Biochemist: A glutamate on one of the target's helices takes hydrogen bonds from all three heavy-chain loops of our antibody Fv. The target is a NIF system FeS cluster assembly NifU C-terminal domain-containing protein from the Terrabacteria group.

Target sequence: MAEETIDKQIEEVLDKVRPFLKREGGDIEYIGFKDGVVYVRMVGACNGCLYADADISQGVEIILMEEVPGVIRCDASMNLPEDVMNEYLARKEKEMETPTEEPKKE

Starting Fv: VH: QVQLQESGPGLVKPSQTLSLTCTVSGDFIRFFSFNWIRQPPGKGLEYIGYIRLSERTNYNPSLKSRVTISRDTSKNQFSLKLSSVTAADTAVYYCASGGLQYWGQGTLVTVSS VL: DVVMTQTPLSLPVTLGQPASISCKSSQSLLYFKDNYYLNWFQQRPGQSPKRLISLASNRDSGVPDRFSGSGSGTDFTLKISRVEAEDVGVYYCWQKLDYSQTFGQGTKLEIK

A model of the two together, with the target as the first chain:
């Protein structure tokens, strides 16, 4: 059996909480992982939101530390280590090279 | 604000099943792992086990054959069942969460005939 | 199956003096890249336990800076630089491996 990557393990946990975040008018984007730290970006408008971004990321931090071996912290500040930023940008460039539109039917 | 509260019978007869519920305030904390810990009167803390968001459980090996921890996502509730109890199971029972950062007040359960 | 051994079990301390509590595990508590899943708790008389230190050395918010944690591998220490009257209670270490979670026996700190 193939082992899941740390990126996939993190995304699976985030996917479990995303329905709750979206119901509150927000979302969360996974950026990268380095030295035990999960880097994320909090997304969306908080119109009538009961939670500050820091409160949400602290709760996500607790969940990630409990579910993903090797996680020691979650950082939502977007103050990214250079290699995390470079990997993220490279991944975003690769995603832009793939068409997002569905292919035309024959 | 995370708040945890244990509830259940304070008295249980030998050989019966001890059953406790932990009720958790707040919607977001329902995604945390939840732990049960006990403390016999005048003695130290004994870890019982936990249940994770993935619903995987882990139990203290000395109790594993008698312990079930479960969660009810519809009620923000987590339960402990301990079967075949004896006087040795008399203790204050705590629920705790968030890497044991948040603790309930504890509830005394006495096993007596 | 991880055994946690605390010493001393009883620690009478003169007010204002330092205190040191040792916790040893039967296995390495390495979690990730020099991070050890070893937490310290304080239980004051009649109260629920309160976490002081996580990951061997990270002081929780609101915990006075006279408390510090250190150690690696199997050997860990909680230090109180100057004991105050409010520090009376029982101190526990706790470990979390994927397959085991165990408290130490506790160290009762008293003012003599």
């Amino acid at each position: 059996m193939a082992e899941e990557t740390i990126d996939k393990q993190i995304e699976e946990v985030l996917d479990k909480v995303r329905p709750f975040l979206k119901r509150e008018g927000g979302d969360i984007e996974y950026i990268g992982f380095k030295d035990g730290v999960v880097y994320v970006r909090m997304v969306g408008a908080c119109n009538g939101c009961l939670y500050a971004d820091a409160d949400i990321s602290q709760g996500v931090e607790i969940i990630l530390m409990e579910e993903v071996p090797g996680v020691i912290r979650c950082d939502a500040s977007m103050n990214l280590p250079e290699d995390v930023m470079n990997e993220y940008l490279a991944r975003k460039e690769k995603e832009m090279e793939t068409p997002t539109e569905e292919p035309k039917k024959e | 604000q995370v708040q945890l509260q244990e509830s259940g019978p304070g008295l249980v007869k030998p050989s019966q099943t001890l059953s406790l519920t932990c009720t958790v305030s707040g919607d977001f904390i329902r995604f945390f792992s939840f732990n049960w810990i006990r403390q016999p009167p005048g003695k130290g803390l004994e870890y019982i086990g936990y249940i994770r968001l993935s619903e995987r459980t882990n139990y203290n090996p000395s109790l594993k054959s008698r312990v079930t921890i479960s969660r009810d996502t519809s009620k923000n509730q987590f339960s402990l069942k301990l079967s075949s109890v004896t006087a040795a199971d008399t203790a204050v029972y705590y629920c705790a969460s968030g890497g044991l950062q948040y603790w309930g007040q504890g509830t005394l359960v006495t096993v007596s005939s | 199956d991880v055994v946690m051994t605390q010493t001393p079990l009883s620690l009478p301390v003169t007010l204002g003096q330092p205190a040191s509590i040792s916790c040893k595990s039967s296995q390495s508590l390495l979690y990730f890249k020099d991070n050890y899943y070893l937490n310290w708790f304080q239980q004051r008389p009649g109260q629920s336990p309160k976490r002081l230190i996580s990951l061997a050395s990270n002081r929780d918010s609101g915990v006075p800076d006279r408390f510090s944690g250190s150690g690696s591998g199997t050997d860990f220490t909680l230090k109180i630089s100057r004991v105050e009257a409010e520090d009376v209670g029982v101190y526990y270490c706790w470990q979390k491996l994927d397959y085991s979670q165990t408290f130490g026996q506790g160290t009762k700190l008293e003012i003599k």

How does the Fv sit around that glutamate?

Structural biologist: Every structure and effect on binding here is a model's prediction, presumably reasonable but unmeasured. Numbering is sequential along each chain, and residues without a VH or VL label are the target's. The glutamate is E66. To one side, VH phenylalanines cover a hydrophobic patch around F20, G59, I62 and I63. To the other, VL CDR1 meets the loops carrying D35, G70 and I72.

Biochemist: What does VH S33A do?

Structural biologist: It is predicted to stabilize the complex. The serine, in CDR1, rests against E66 and hydrogen-bonds to it through both backbone and hydroxyl. Alanine gives up only the hydroxyl's bond, while VH S54 gains one to E67. Perhaps E66 is well enough served by backbone donors that a methyl group fits better here. This mutant becomes the working design.

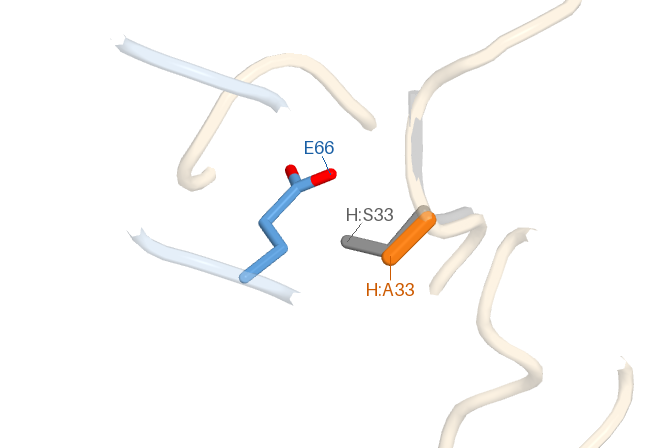
VH S33A beside target E66, with the old side chain gray, the new one orange and the target's residues blue. The close-ups each come from a single predicted structure, whose polar contacts are dashed; only those that persist from model to model count as bonds in the text.

Biochemist: And VL N35R on top of that?

Structural biologist: Predicted binding is essentially unchanged. The CDR1 asparagine lies against I72, whereas arginine only grazes it, and a positive charge has little to offer an isoleucine. Elsewhere, VH D27 comes near the similarly charged E24. The asparagine stays.

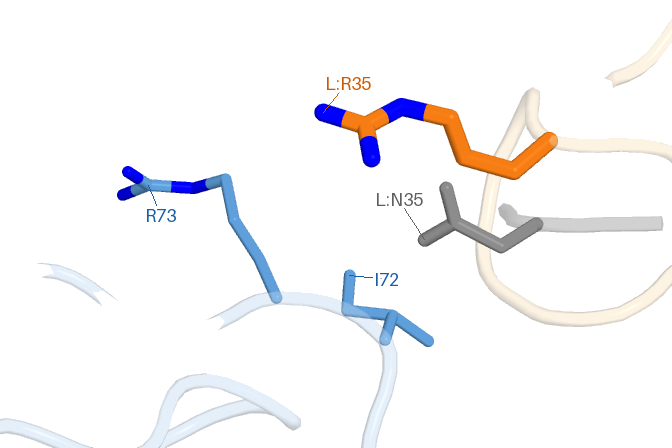
VL N35R with target I72 and R73.

Biochemist: What about VH F28Y?

Structural biologist: That mutant is less likely to bind, by the model. The CDR1 phenylalanine touches F20, G59, V60 and I63. Tyrosine keeps F20 and G59 but trades V60 and I63 for L21 and I56. A hydroxyl is costly to bury without a partner, so it may push the ring into a poorer position. It is not carried forward.

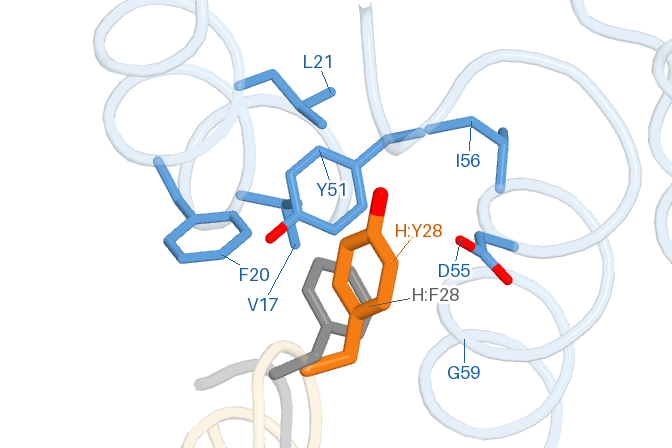
VH F28Y among target residues including F20, L21, I56 and G59.

Biochemist: How does VL F32S fare?

Structural biologist: It is predicted to be tolerated, without a gain. This CDR1 ring lies across D35, G36 and G70. Serine touches only G70, but hydrogen-bonds to its backbone, which plausibly offsets the lost surface. The working design stays as it is.

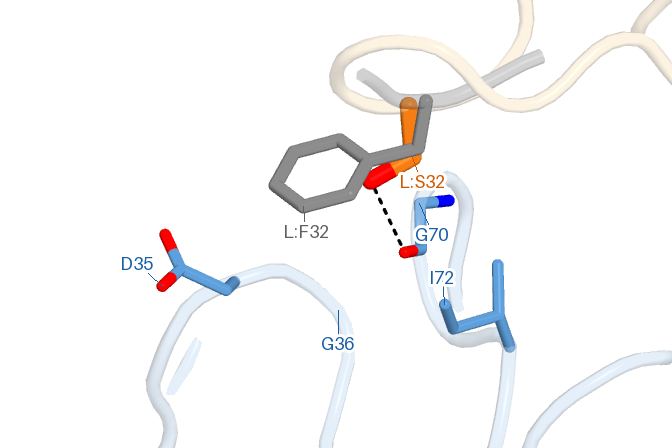
VL F32S with target D35, G36, G70 and I72.

Biochemist: What happens with VH L53F?

Structural biologist: It is predicted to destabilize the complex severely. The leucine, in CDR2, leans on K16 while its backbone hydrogen-bonds to E67. With phenylalanine the model cannot place the Fv reliably, so there are no new contacts to read. A rigid ring may be too bulky beside K16. We keep leucine.

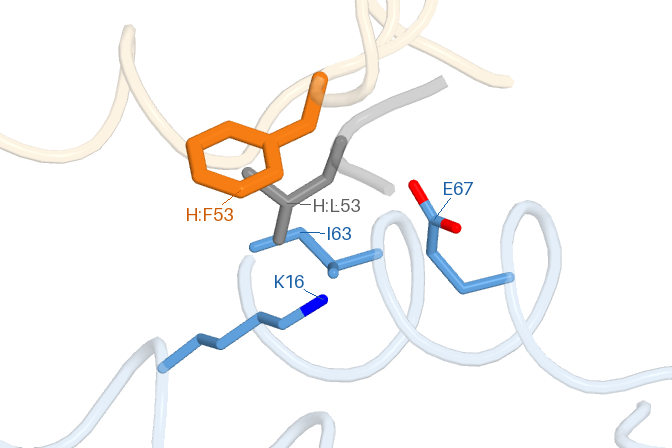
VH L53F near target K16, I63 and E67.

Biochemist: And VH F31Y?

Structural biologist: Predicted binding is reduced. Either ring at this CDR1 position touches V17, F20 and I63, so the contacts don't explain the loss. One possibility is the cost of stripping water from a hydroxyl in such nonpolar surroundings. Phenylalanine stays.

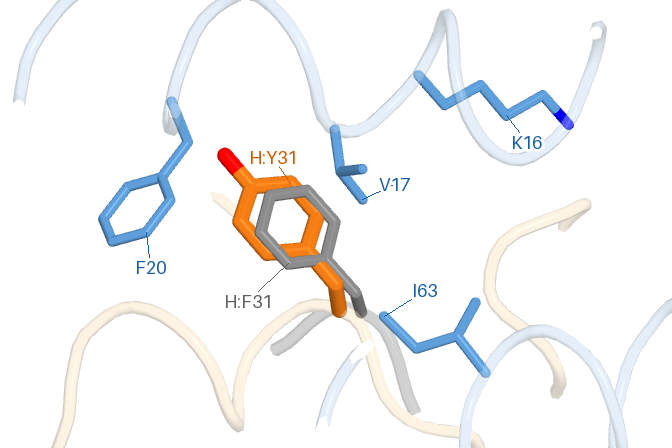
VH F31Y with target K16, V17, F20 and I63.

Biochemist: What does VH F32K + VH L53W give?

Structural biologist: A mutant far less likely to bind, by the model. In the working design, VH F32 covers G59, I62 and I63, and VH L53 meets K16 and E67; the mutant has no dependable binding mode. Lysine would bring a charge onto a hydrophobic surface, and tryptophan is even larger than the phenylalanine just considered at VH 53. Either or both could be responsible, and neither is kept.

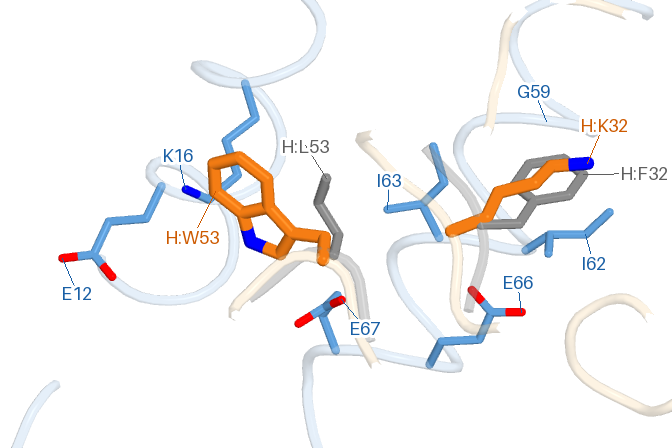
VH F32K + VH L53W laid onto the earlier design's pose, with target residues including K16, G59, I62, I63 and E67.

Biochemist: How about VL N35M?

Structural biologist: The model finds it about as likely to bind as the working design. Methionine lies against I72 as asparagine does, although VL Y31 and VL F32 lose their contacts with G70. With arginine also tolerated, this position seems fairly indifferent to side-chain chemistry. Asparagine remains.

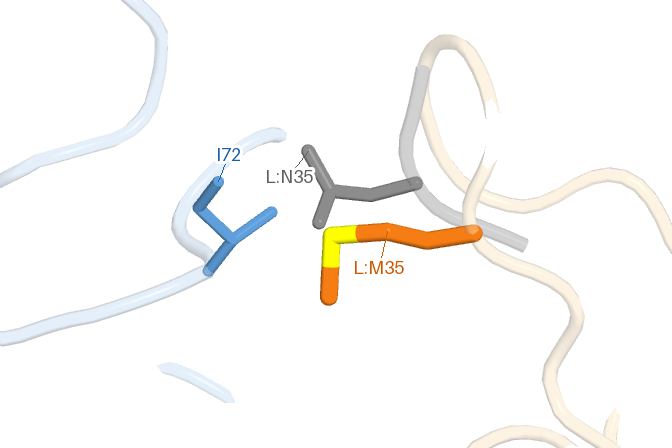
VL N35M beside target I72.

Biochemist: What comes of VH F28I + VL Y31I?

Structural biologist: The pair is predicted to be advantageous. At VH 28, isoleucine keeps F20, G59 and I63 and exchanges V60 for I56, still presenting pure hydrocarbon to the patch. At VL 31, in CDR1, tyrosine touches G70, V71 and I72 and hydrogen-bonds to the backbone of the first two. Isoleucine keeps only nonpolar contact with G70 and I72, but VL Y37 now bonds to the G70 backbone. Meanwhile VL F32 leaves G70, and VL K33 loses its salt bridge to D35. Better packing may outweigh those losses, though neither substitution can take the credit alone. Both enter the working design.

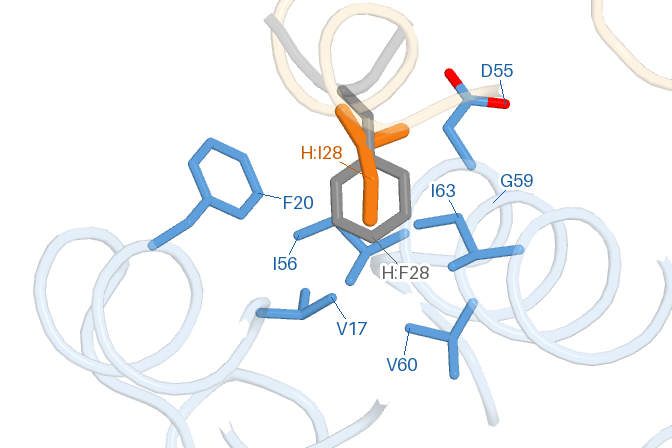
VH F28I among target residues including F20, I56, G59, V60 and I63.

Biochemist: And VH I28F + VH Q101I?

Structural biologist: Together they are predicted to destabilize the complex. The restored phenylalanine reaches V17 and V60 and lets go of I56. VH 101, in CDR3, only brushes I62 as either residue. VL Y99 gains contact with P69 and VH D27 moves away from E24, so the contacts offer no clear reason for the loss. The result fits a preference for isoleucine at VH 28, but the second substitution leaves that unproven. Neither is adopted.

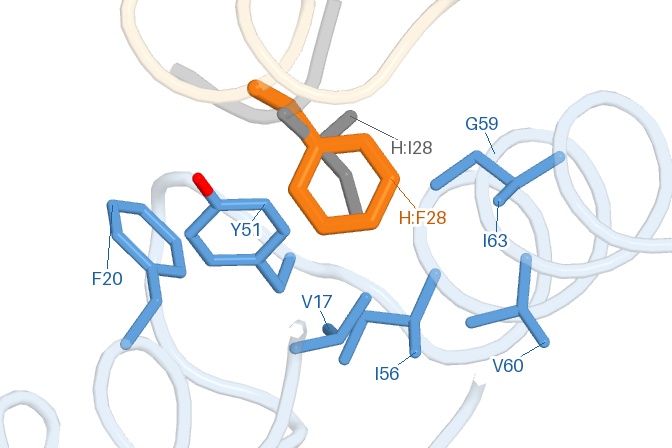
VH I28F among target residues including V17, F20, I56, V60 and I63.

Biochemist: What does VL K96R do?

Structural biologist: Predicted binding is improved. The CDR3 lysine just reaches M65, and arginine skims both M65 and E66. Its broad guanidinium group may complement the glutamate's negative charge better, but no salt bridge appears, so that explanation is tentative. Arginine joins the working design.

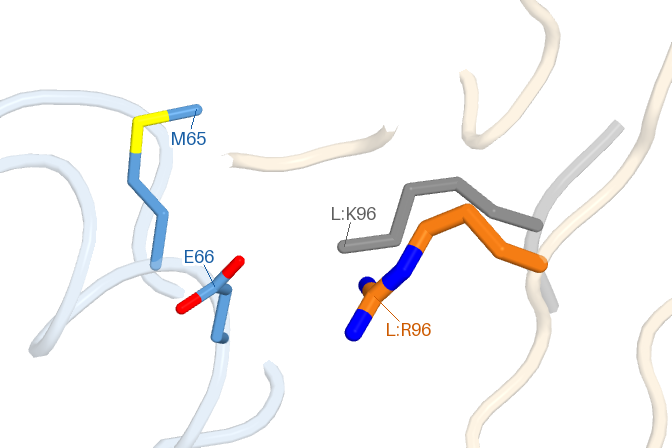
VL K96R near target M65 and E66.

Biochemist: How does VH G98A + VL Y37D fare?

Structural biologist: It is predicted to be highly damaging. In the working design, the backbone of VH G98 in CDR3 hydrogen-bonds to E66, and VL Y37 in CDR1 bonds to the G70 backbone. The mutant yields no trustworthy arrangement of the complex. An added methyl could crowd E66 or bend the loop, while aspartate is too short to replace tyrosine and normally cannot donate its hydrogen bond. Their effects can't be separated, and both are left out.

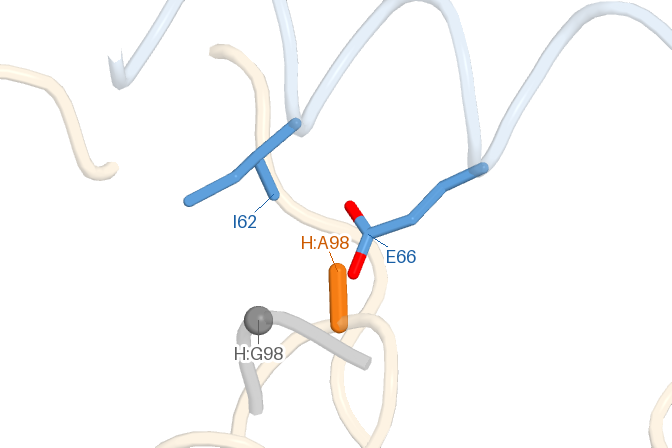
VH G98A laid onto the earlier design's pose, with target I62 and E66.

Biochemist: What about VH F34P?

Structural biologist: By the model, it is less likely to bind. Neither residue at this CDR1 position holds a consistent contact with the target, yet the Fv shifts. VH F31 loses I63, VH D27 leaves F20 and E24 for the neighborhood of acidic D55, and VH I29 moves onto I62 and I63. Proline restricts the backbone and replaces a ring that may support the loop, so the harm is probably indirect. We keep phenylalanine.

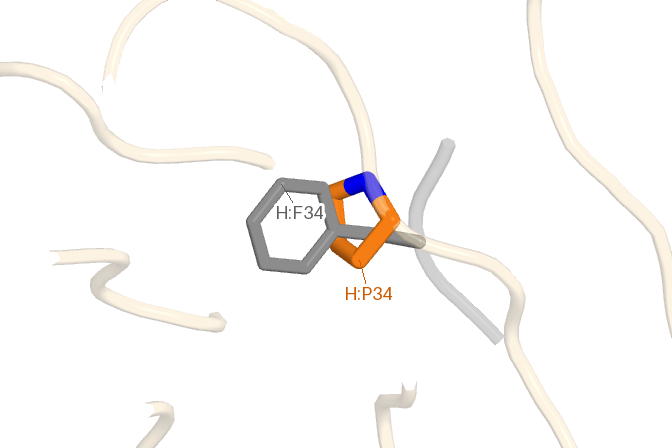
VH F34P, with no target residue close enough to be drawn.

Biochemist: And VL F32P?

Structural biologist: Here predicted binding is reduced. In the current working design the phenylalanine rests on D35, whereas proline makes only glancing contact with G70. VL K33 settles against D35, but VL I31 loses G70. Since serine is tolerated here, albeit in an earlier background, I suspect proline's effect on loop shape more than the missing ring. The working design is unchanged.

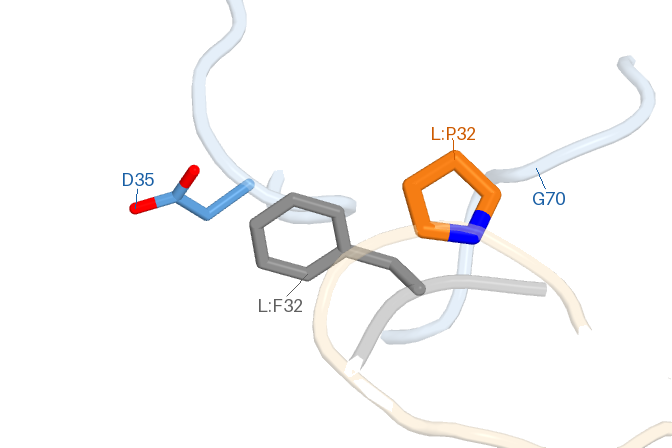
VL F32P with target D35 and G70.

Biochemist: What happens with VH F32V?

Structural biologist: Predicted binding is sharply reduced. The CDR1 phenylalanine spans G59, I62 and I63, and with valine the model settles on no convincing complex. Glycine leaves a hollow on a helix surface that a flat ring can fill; valine, though hydrophobic, is probably too short to do so. That also fits the earlier mutant with lysine here. Phenylalanine stays.

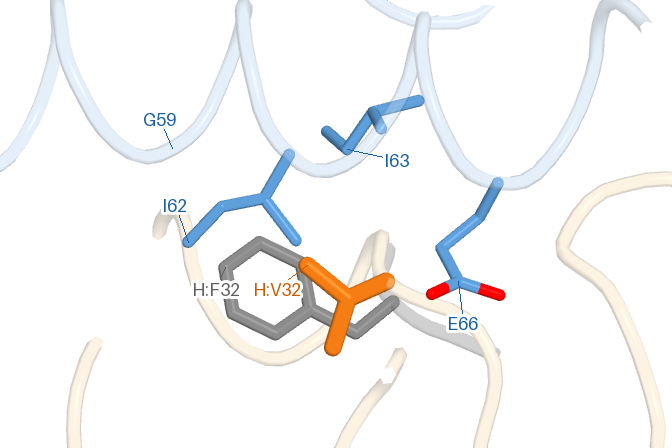
VH F32V with target G59, I62, I63 and E66.

Biochemist: Which design ranks highest overall?

Structural biologist: The one carrying VH S33A + VH F28I + VL Y31I + VL K96R. By the model it is far more likely to bind than the starting Fv, although its interface is predicted with only moderate confidence.

Its sequence: VH: QVQLQESGPGLVKPSQTLSLTCTVSGDIIRFFAFNWIRQPPGKGLEYIGYIRLSERTNYNPSLKSRVTISRDTSKNQFSLKLSSVTAADTAVYYCASGGLQYWGQGTLVTVSS VL: DVVMTQTPLSLPVTLGQPASISCKSSQSLLIFKDNYYLNWFQQRPGQSPKRLISLASNRDSGVPDRFSGSGSGTDFTLKISRVEAEDVGVYYCWQRLDYSQTFGQGTKLEIK

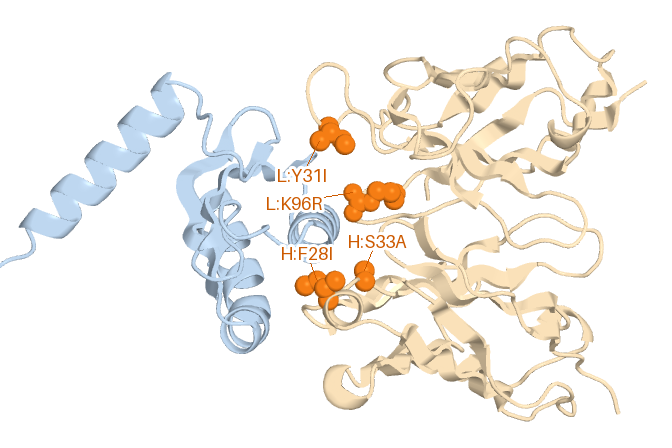
The whole final complex, with the target pale blue, the binder pale orange and the side chains that differ from the start as orange spheres.

Biochemist: So what does this target want from a binder?

Structural biologist: The predictions favor well-fitted, wholly nonpolar side chains over F20, G59, I62 and I63: phenylalanine at VH 31 and VH 32, and isoleucine at VH 28. That isoleucine's advantage appears together with VL I31, which lies against G70 and I72.

Around E66, they favor small residues that hydrogen-bond through their backbones, namely VH A33, VH G98 and VH G99, with arginine nearby at VL 96. VH R52, VH L53 and VH S54 hold the neighboring E67, with leucine preferred to an aromatic ring at VH 53, and VL Y37 supplies a hydrogen bond to the G70 backbone. VL 35 is more permissive, and VL 32 accepts serine.

The predictions argue against tyrosine at VH 28 or VH 31, valine at VH 32, extra bulk at VH 53, and proline at VH 34 or VL 32. Lysine at VH 32, alanine at VH 98 and aspartate at VL 37 are also suspect, though each appears only alongside another substitution.